A binder for this site on a bacterial SCP2 domain-containing protein has to cover a patch of aliphatic side chains and prolines while accommodating the charged residues and exposed backbone around it. The starting design is a 64-residue minibinder that lays two helices across this surface. Every structure and outcome here is computed, and none comes from a binding measurement.

Target sequence: MADKAKLEKRLDIMVERLADVGPDIAEDWGGTILFKATDLNTGWMMKFAMDGTIESLEERMDEEAATSIMEADSDTLLGIFNGDINPMEARAKGSMRAEKALDPLALIMPACIGPVDL

Starting binder: MMSEEEIRELIEEKLDKLDSLQIERAREQAKYRGDEAALMEIYSVFWDEAQEIMEELRALRERL

Structure prediction before any mutation:
């Protein structure tokens, strides 16, 4: 709904930012991050090419194919993406779960930091 | 008093600085793959530095 459309727009902007820095931070990784919005019962697969660029962003919850999973309600995801919520604190409080490999989330997730609708 | 053009130029400069900070952070973290405590400590330092830049960006954008 409104939160879903807002989250989708934010993910598109994240892809745009990663086009600038992705080759420097995600080169040679070639994995997939699944962002799950628990309150929306859906998620998005962000797939990286080996050169660090974004190969695709699809609404799909294929946990088997994902290298790493970030799971939270939509407001928490938005807060993390906008830089309003420290993801480390959210994880410690249990409002966000990081599953499978942590390294890709720690290395790539900070590319979401920064105001985008300012 | 800054013009809208000057404000937009400063915004771009600070966004570039944030991008550079992200690259520097990622390079440091790459030395510690598999070491969760080190990755989190490095991210924590980055978070503090990034928040300062983000506050400046928010202030500039409010002037537009």
């Amino acid at each position: 709904m409104a939160d879903k459309a807002k989250l989708e727009k934010r993910l598109d902007i994240m892809v745009e930012r990663l086009a600038d820095v992705g080759p420097d931070i995600a080169e040679d990784w070639g994995g997939t991050i699944l962002f799950k919005a628990t309150d929306l019962n859906t998620g998005w697969m962000m797939k990286f090419a080996m050169d660090g660029t974004i190969e695709s962003l699809e609404e799909r919850m294929d946990e088997e194919a994902a290298t790493s999973i970030m799971e939270a309600d939509s407001d928490t995801l938005l807060g993390i993406f906008n830089g309003d919520i420290n993801p480390m604190e959210a994880r410690a409080k249990g409002s966000m779960r990081a599953e499978k490999a942590l390294d890709p989330l720690a290395l790539i997730m900070p590319a979401c930091i920064g105001p985008v609708d300012l | 008093m800054m013009s809208e053009e000057e404000i937009r130029e400063l915004i771009e400069e600070k966004l570039d600085k944030l991008d550079s900070l992200q690259i520097e952070r990622a390079r440091e973290q790459a030395k510690y793959r598999g070491d969760e405590a080190a990755l989190m400590e490095i991210y924590s330092v980055f978070w503090d530095e990034a928040q300062e830049i983000m506050e400046e960006l928010r202030a500039l954008r409010e002037r537009l």

Each candidate is made from, and compared with, the best design so far, called the template. All replacements are in the binder.

## Candidate 1

Replacing isoleucine 23 with asparagine and alanine 26 with valine is predicted to impair binding. In the template's first helix, Ile23 rests on target Val21 and Asp24, and Ala26 on target Ile25. The candidate cannot be placed reliably on the target, so lost nonpolar contact and crowding by the branched valine are only possible explanations.

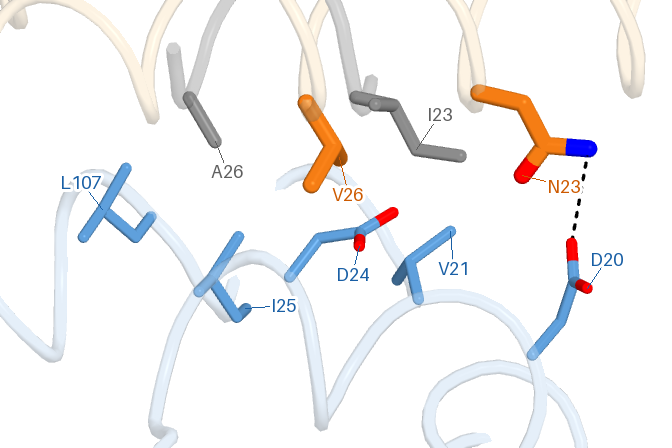
Isoleucine 23 to asparagine and alanine 26 to valine near target Val21, Asp24 and Ile25, with old side chains gray, new ones orange and target residues blue. Each close-up shows one of several predicted models, with close polar atoms joined by dashes; the discussion ignores those that don't recur across predictions.

## Candidate 2

Leucine 15 to valine with leucine 57 to serine ranks about the same, and the template stays. Position 15 trades a glancing contact with target Arg17 for packing against target Leu118, which position 57 only grazes before and after. Both positions appear peripheral.

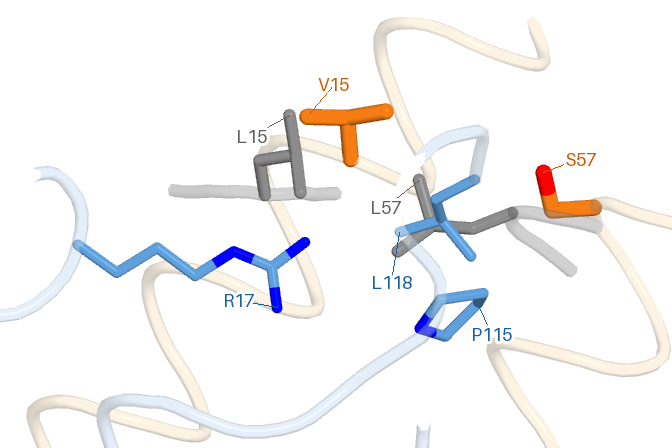
Leucine 15 to valine and leucine 57 to serine, with target Arg17, Pro115 and Leu118.

## Candidate 3

Arginine 58 to glutamine leaves the ranking essentially unchanged and is not kept. The salt bridge to target Asp84 disappears, as does the contact of binder Met54 with target Ile113. That ion pair probably contributes little, as is common where water competes for the charges.

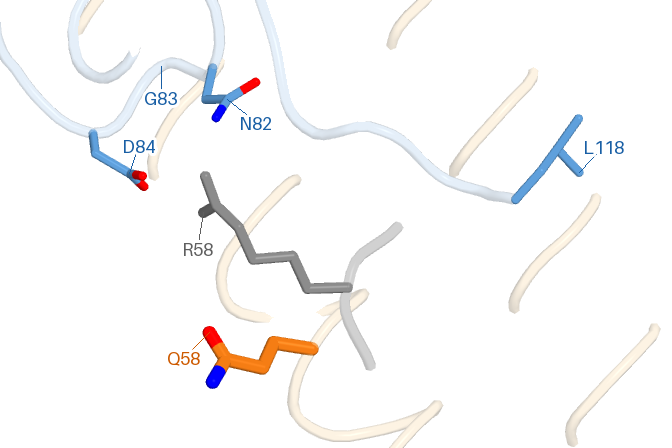
Arginine 58 to glutamine, near target Gly83 and Asp84.

## Candidate 4

The candidate carrying leucine 39 to histidine and tryptophan 47 to leucine underperforms in silico. In the template's second helix, Leu39 meets target Asp103 and Ala106, while Trp47 spans target Gly83, Ile85, Asn86, Pro87 and Ile113. No dependable complex emerges. Leucine may be too small to replace the indole, though the polar histidine could also be responsible.

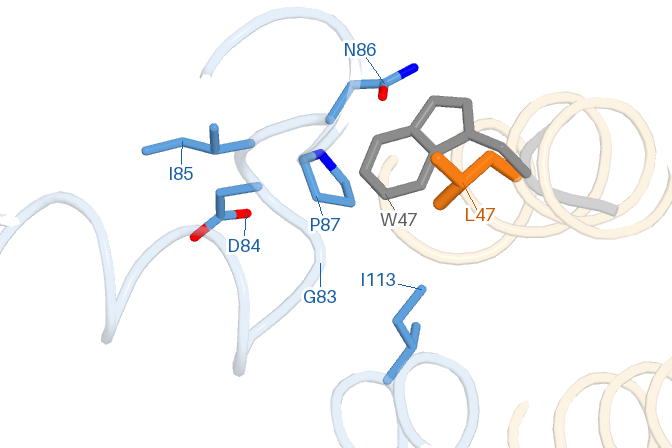
Tryptophan 47 to leucine, facing target Ile85, Asn86, Pro87 and Ile113.

## Candidate 5

Glycine 34 to lysine with tryptophan 47 to serine also ranks worse. The backbone of Gly34, in the binder's loop, originally hydrogen-bonds to target Asp103, and the new binding geometry is uncertain. Losing the indole is the factor shared with the previous candidate, but lysine could also restrict the loop.

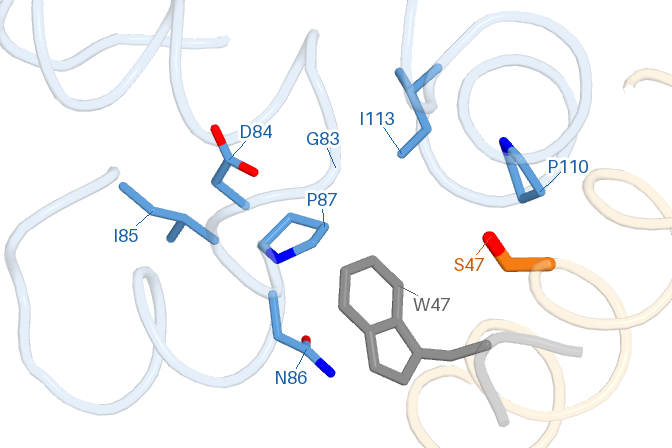
Tryptophan 47 to serine, beside target Gly83, Ile85, Pro87 and Ile113.

## Candidate 6

With isoleucine 23 to lysine and alanine 26 to methionine, the modelled interaction gets stronger, and this becomes the template. Lys23 keeps the contact with target Val21 and adds a salt bridge to target Asp20. Met26 reaches beyond target Ile25 to Val21, Pro110 and Ala111. Long, flexible side chains seem to suit these positions better than asparagine and valine, although their contributions cannot be separated.

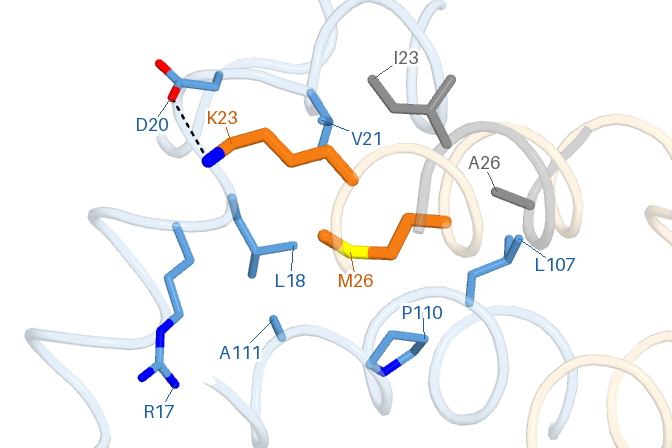
Isoleucine 23 to lysine and alanine 26 to methionine, among target Asp20, Val21, Pro110 and Ala111.

## Candidate 7

Glutamine 29 to phenylalanine with alanine 50 to arginine is computed to be unfavorable. Phe29 still touches target Pro110 but gives up glutamine's contact with target Leu107 and its hydrogen bond to the target's Ala106 backbone. Arg50 stays against target Ile113 and bonds to the target's Gly83 backbone, while binder Phe46 loses contact with Ile113. Either bulkier residue may disturb the fit.

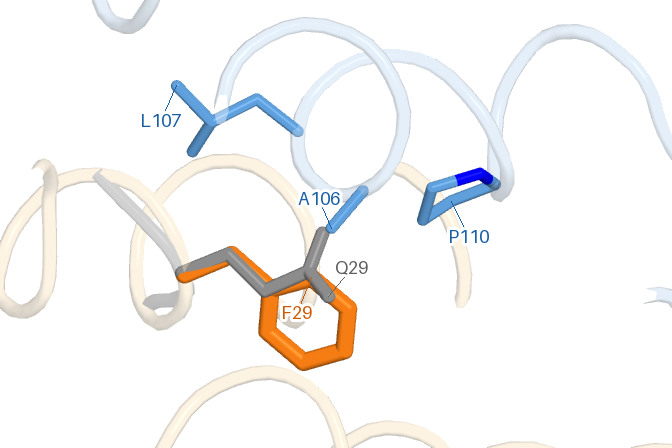
Glutamine 29 to phenylalanine, by target Ala106, Leu107 and Pro110.

## Candidate 8

Arginine 27 to tyrosine and aspartate 35 to alanine together weaken the modelled interaction. Tyr27 lies against target Val21, Asp24 and Ile25, but offers Asp24 a hydrogen bond in place of arginine's salt bridge. Position 35 loses only a marginal contact with target Asp103, so the missing positive charge is the likelier cause.

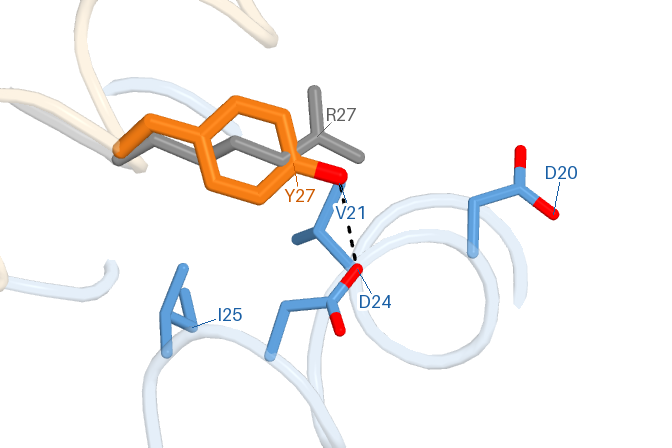
Arginine 27 to tyrosine, opposite target Val21, Asp24 and Ile25.

## Candidate 9

Glutamate 36 to isoleucine with tyrosine 43 to phenylalanine outperforms the template in silico, and both replacements are carried forward. Position 36 exchanges a salt bridge with target Arg91 for packing against target Leu102 and Asp103. Phe43 retains target Pro87, Met88, Met109 and Pro110 and adds Ile113. This largely nonpolar stretch plausibly favors shedding a charge, a hydroxyl or both.

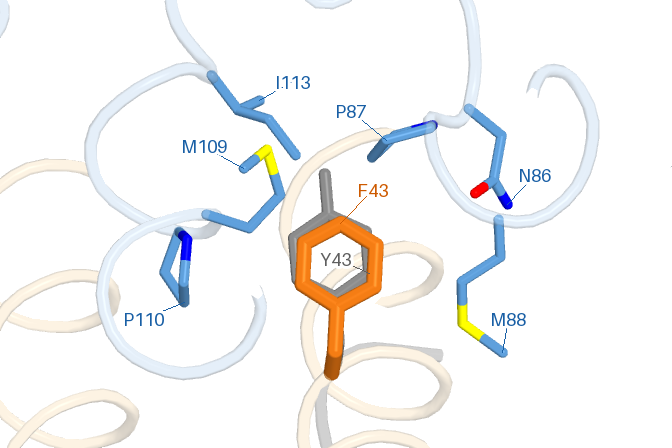
Tyrosine 43 to phenylalanine, amid target Pro87, Met88, Met109, Pro110 and Ile113.

## Candidate 10

Methionine 40 to glutamine plus phenylalanine 46 to glutamine ranks worse. Position 40 still meets target Met88, and position 46 keeps target Pro110 and Ile113, even adding a hydrogen bond to the Pro110 backbone. However, binder Gln29 and Trp47 lose contacts. Burying the amides may cost more than the new bond returns.

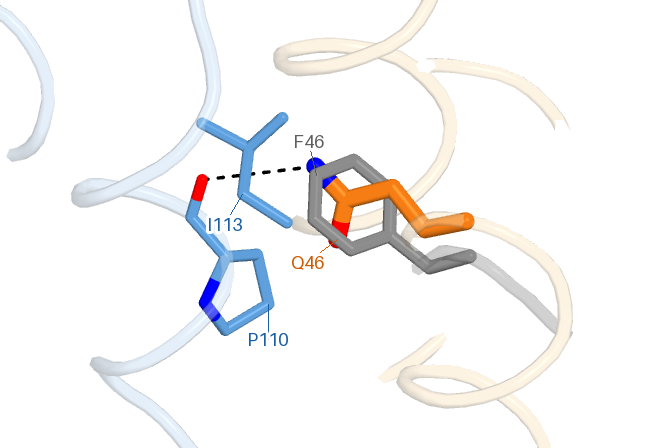
Phenylalanine 46 to glutamine, over target Pro110 and Ile113.

## Candidate 11

Glutamine 29 to leucine with methionine 40 to alanine is computed to be about neutral, so neither is adopted. Leu29 loses the bond to target Ala106 but preserves packing against target Leu107 and Pro110, and Ala40 scarcely reaches target Met88. Neither that bond nor methionine's bulk seems essential.

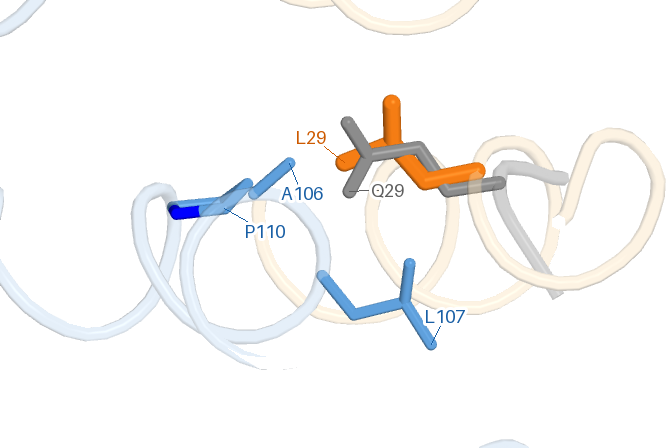
Glutamine 29 to leucine, alongside target Ala106, Leu107 and Pro110.

## Candidate 12

Alanine 30 to valine and arginine 61 to histidine make little difference to the ranking, and the template stands. Val30 meets target Ile25 as alanine does. His61 remains on target Leu118 without arginine's bond to the target's Asp117 backbone, suggesting some latitude at this edge.

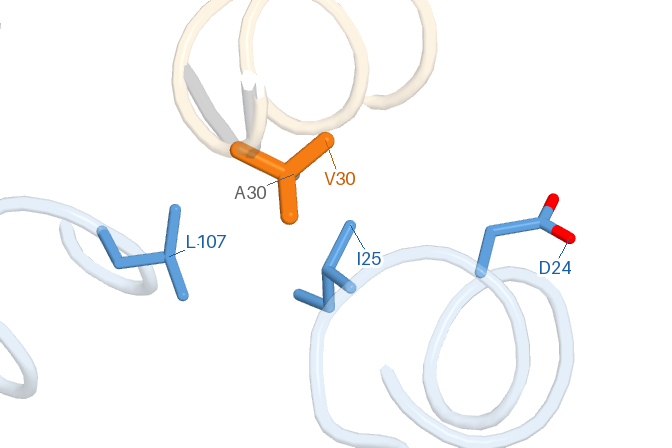
Alanine 30 to valine, near target Asp24, Ile25 and Leu107.

## Candidate 13

Predicted binding suffers with lysine 23 to serine and alanine 30 to leucine. Ser23 loses the salt bridge to target Asp20 and hardly reaches target Val21, while Leu30 touches target Asp24 as well as Ile25. Shortening the lysine is a plausible cause, though crowding by leucine is not excluded.

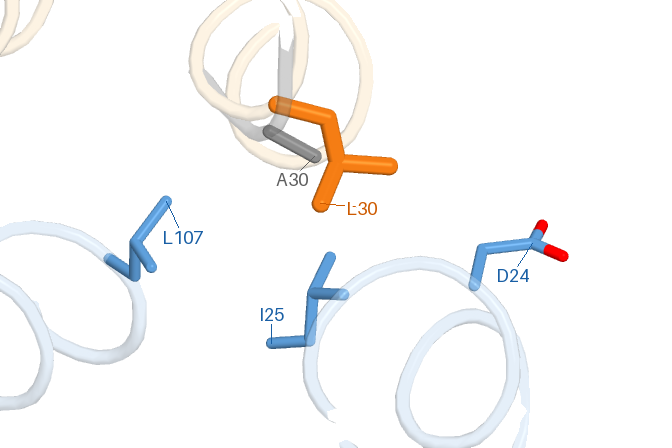
Alanine 30 to leucine, near target Asp24, Ile25 and Leu107.

## Candidate 14

Arginine 27 to valine with leucine 39 to aspartate ranks far worse. No trustworthy bound arrangement is found. Valine cannot pair with target Asp24 as arginine does, and aspartate would put a negative charge where leucine lies against target Asp103 and Ala106. Both replacements probably worsen the electrostatic match.

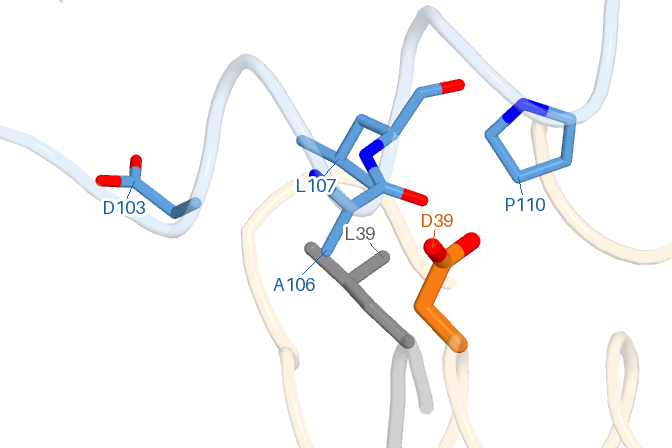
Leucine 39 to aspartate, beside target Asp103, Ala106 and Leu107.

## Candidate 15

Leucine 18 to tyrosine with phenylalanine 46 to arginine underperforms in silico. Tyr18 settles against target Ile113, Gly114 and Pro115, which leucine only brushes, and bonds to the Ile113 backbone. Arg46, however, abandons target Pro110 and Ile113. Uncovering that nonpolar surface may outweigh anything tyrosine adds.

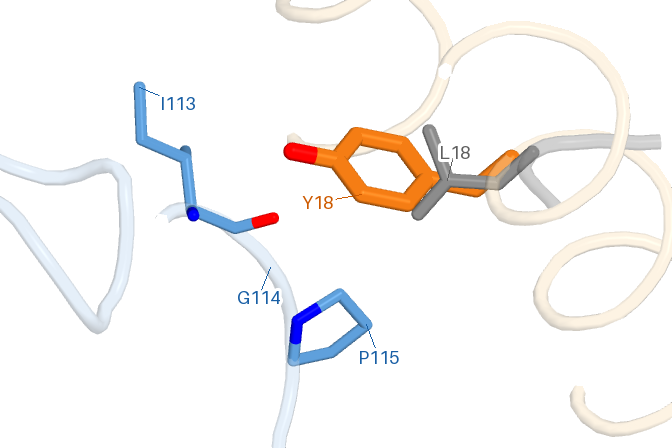
Leucine 18 to tyrosine, at target Ile113, Gly114 and Pro115.

## Candidate 16

Leucine 18 to histidine, alone, is predicted to improve binding and enters the template. His18 turns a loose approach into packing against target Gly114 and Pro115, with a hydrogen bond to the Gly114 backbone. Binder Gln22 also gains a bond to target Arg17, and binder Met26 reaches target Ile108. A compact polar ring appears well matched to this loop's exposed backbone.

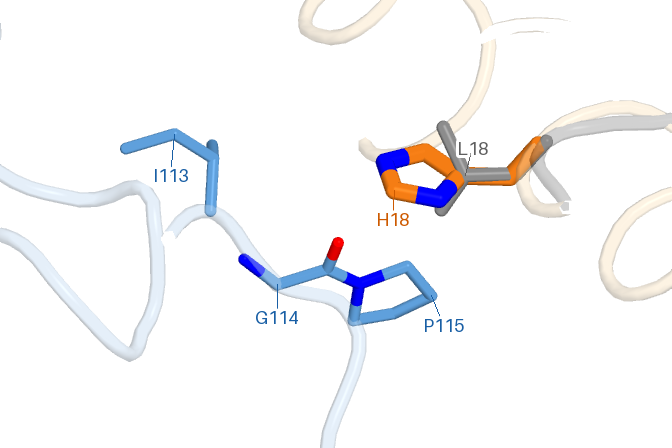
Leucine 18 to histidine, at target Ile113, Gly114 and Pro115.

## Candidate 17

The modelled interaction gets much weaker with methionine 26 to tyrosine and serine 44 to alanine. Tyr26 keeps target Val21, Ile25 and Ala111 but loses Ile108 and Pro110, and the newly gained bonds from binder His18 and Gln22 vanish. Since Ser44 only skims target Met88, a poor fit of the rigid ring is the more likely explanation.

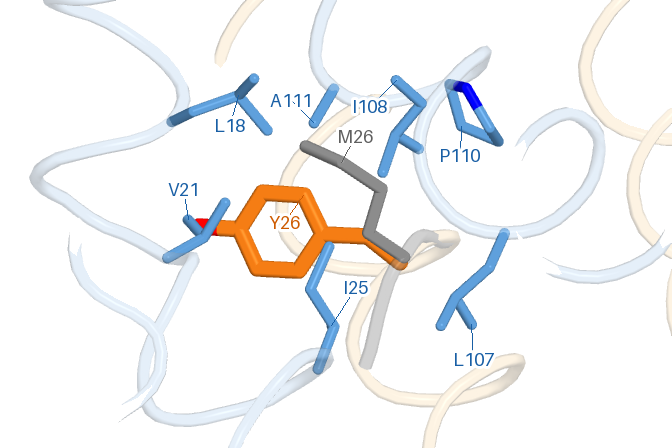
Methionine 26 to tyrosine, among target Val21, Ile25, Ile108, Pro110 and Ala111.

## Candidate 18

Tryptophan 47 to phenylalanine with glutamate 62 to alanine is computed to be strongly unfavorable. Phe47 holds target Ile85, Asn86 and Ile113 but no longer covers Gly83 or Pro87, and binder His18 loses its bond to target Gly114 while gaining one to Ile113. Position 62 has no persistent target contact in either form, which points toward the smaller ring as the cause.

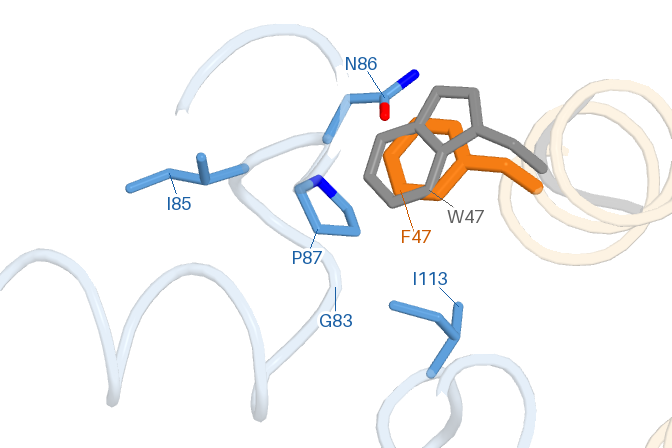
Tryptophan 47 to phenylalanine, against target Gly83, Ile85, Asn86, Pro87 and Ile113.

## The resulting design

Candidate 16 is the best overall, ranking far better than the start, with a confidently predicted interface. It carries the new residues His18, Lys23, Met26, Ile36 and Phe43.

Final binder: MMSEEEIRELIEEKLDKHDSLQKERMREQAKYRGDIAALMEIFSVFWDEAQEIMEELRALRERL

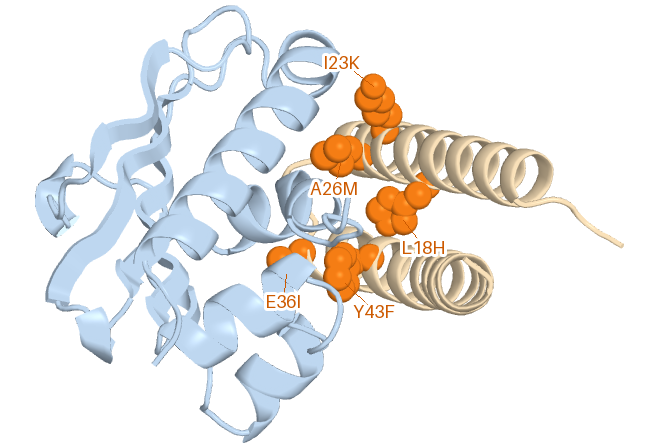
The whole final complex, with the target pale blue, the binder pale orange and side chains that differ from the start as orange spheres.

The predictions favor a nonpolar center with specific polar partners around it, although most positions are tested only in pairs. At the center, they favor flexible Met26 between target Val21, Ile25 and Pro110, Phe43 and Phe46 over target Pro110 and Ile113, and the full indole of Trp47 along target Gly83 to Pro87. Aliphatic Ile36 and Leu39 extend the packing around target Asp103. At the rim, they favor positive Lys23 and Arg27 opposite target Asp20 and Asp24, with His18 and Gln22 bonding to the target backbone around Gly114.

Binder positions 15, 57, 58 and 61 appear tolerant. The predictions argue against shrinking binder Trp47, placing tyrosine at 26, introducing polar or charged side chains at 39 or 46, and removing the positive charges at 23 and 27.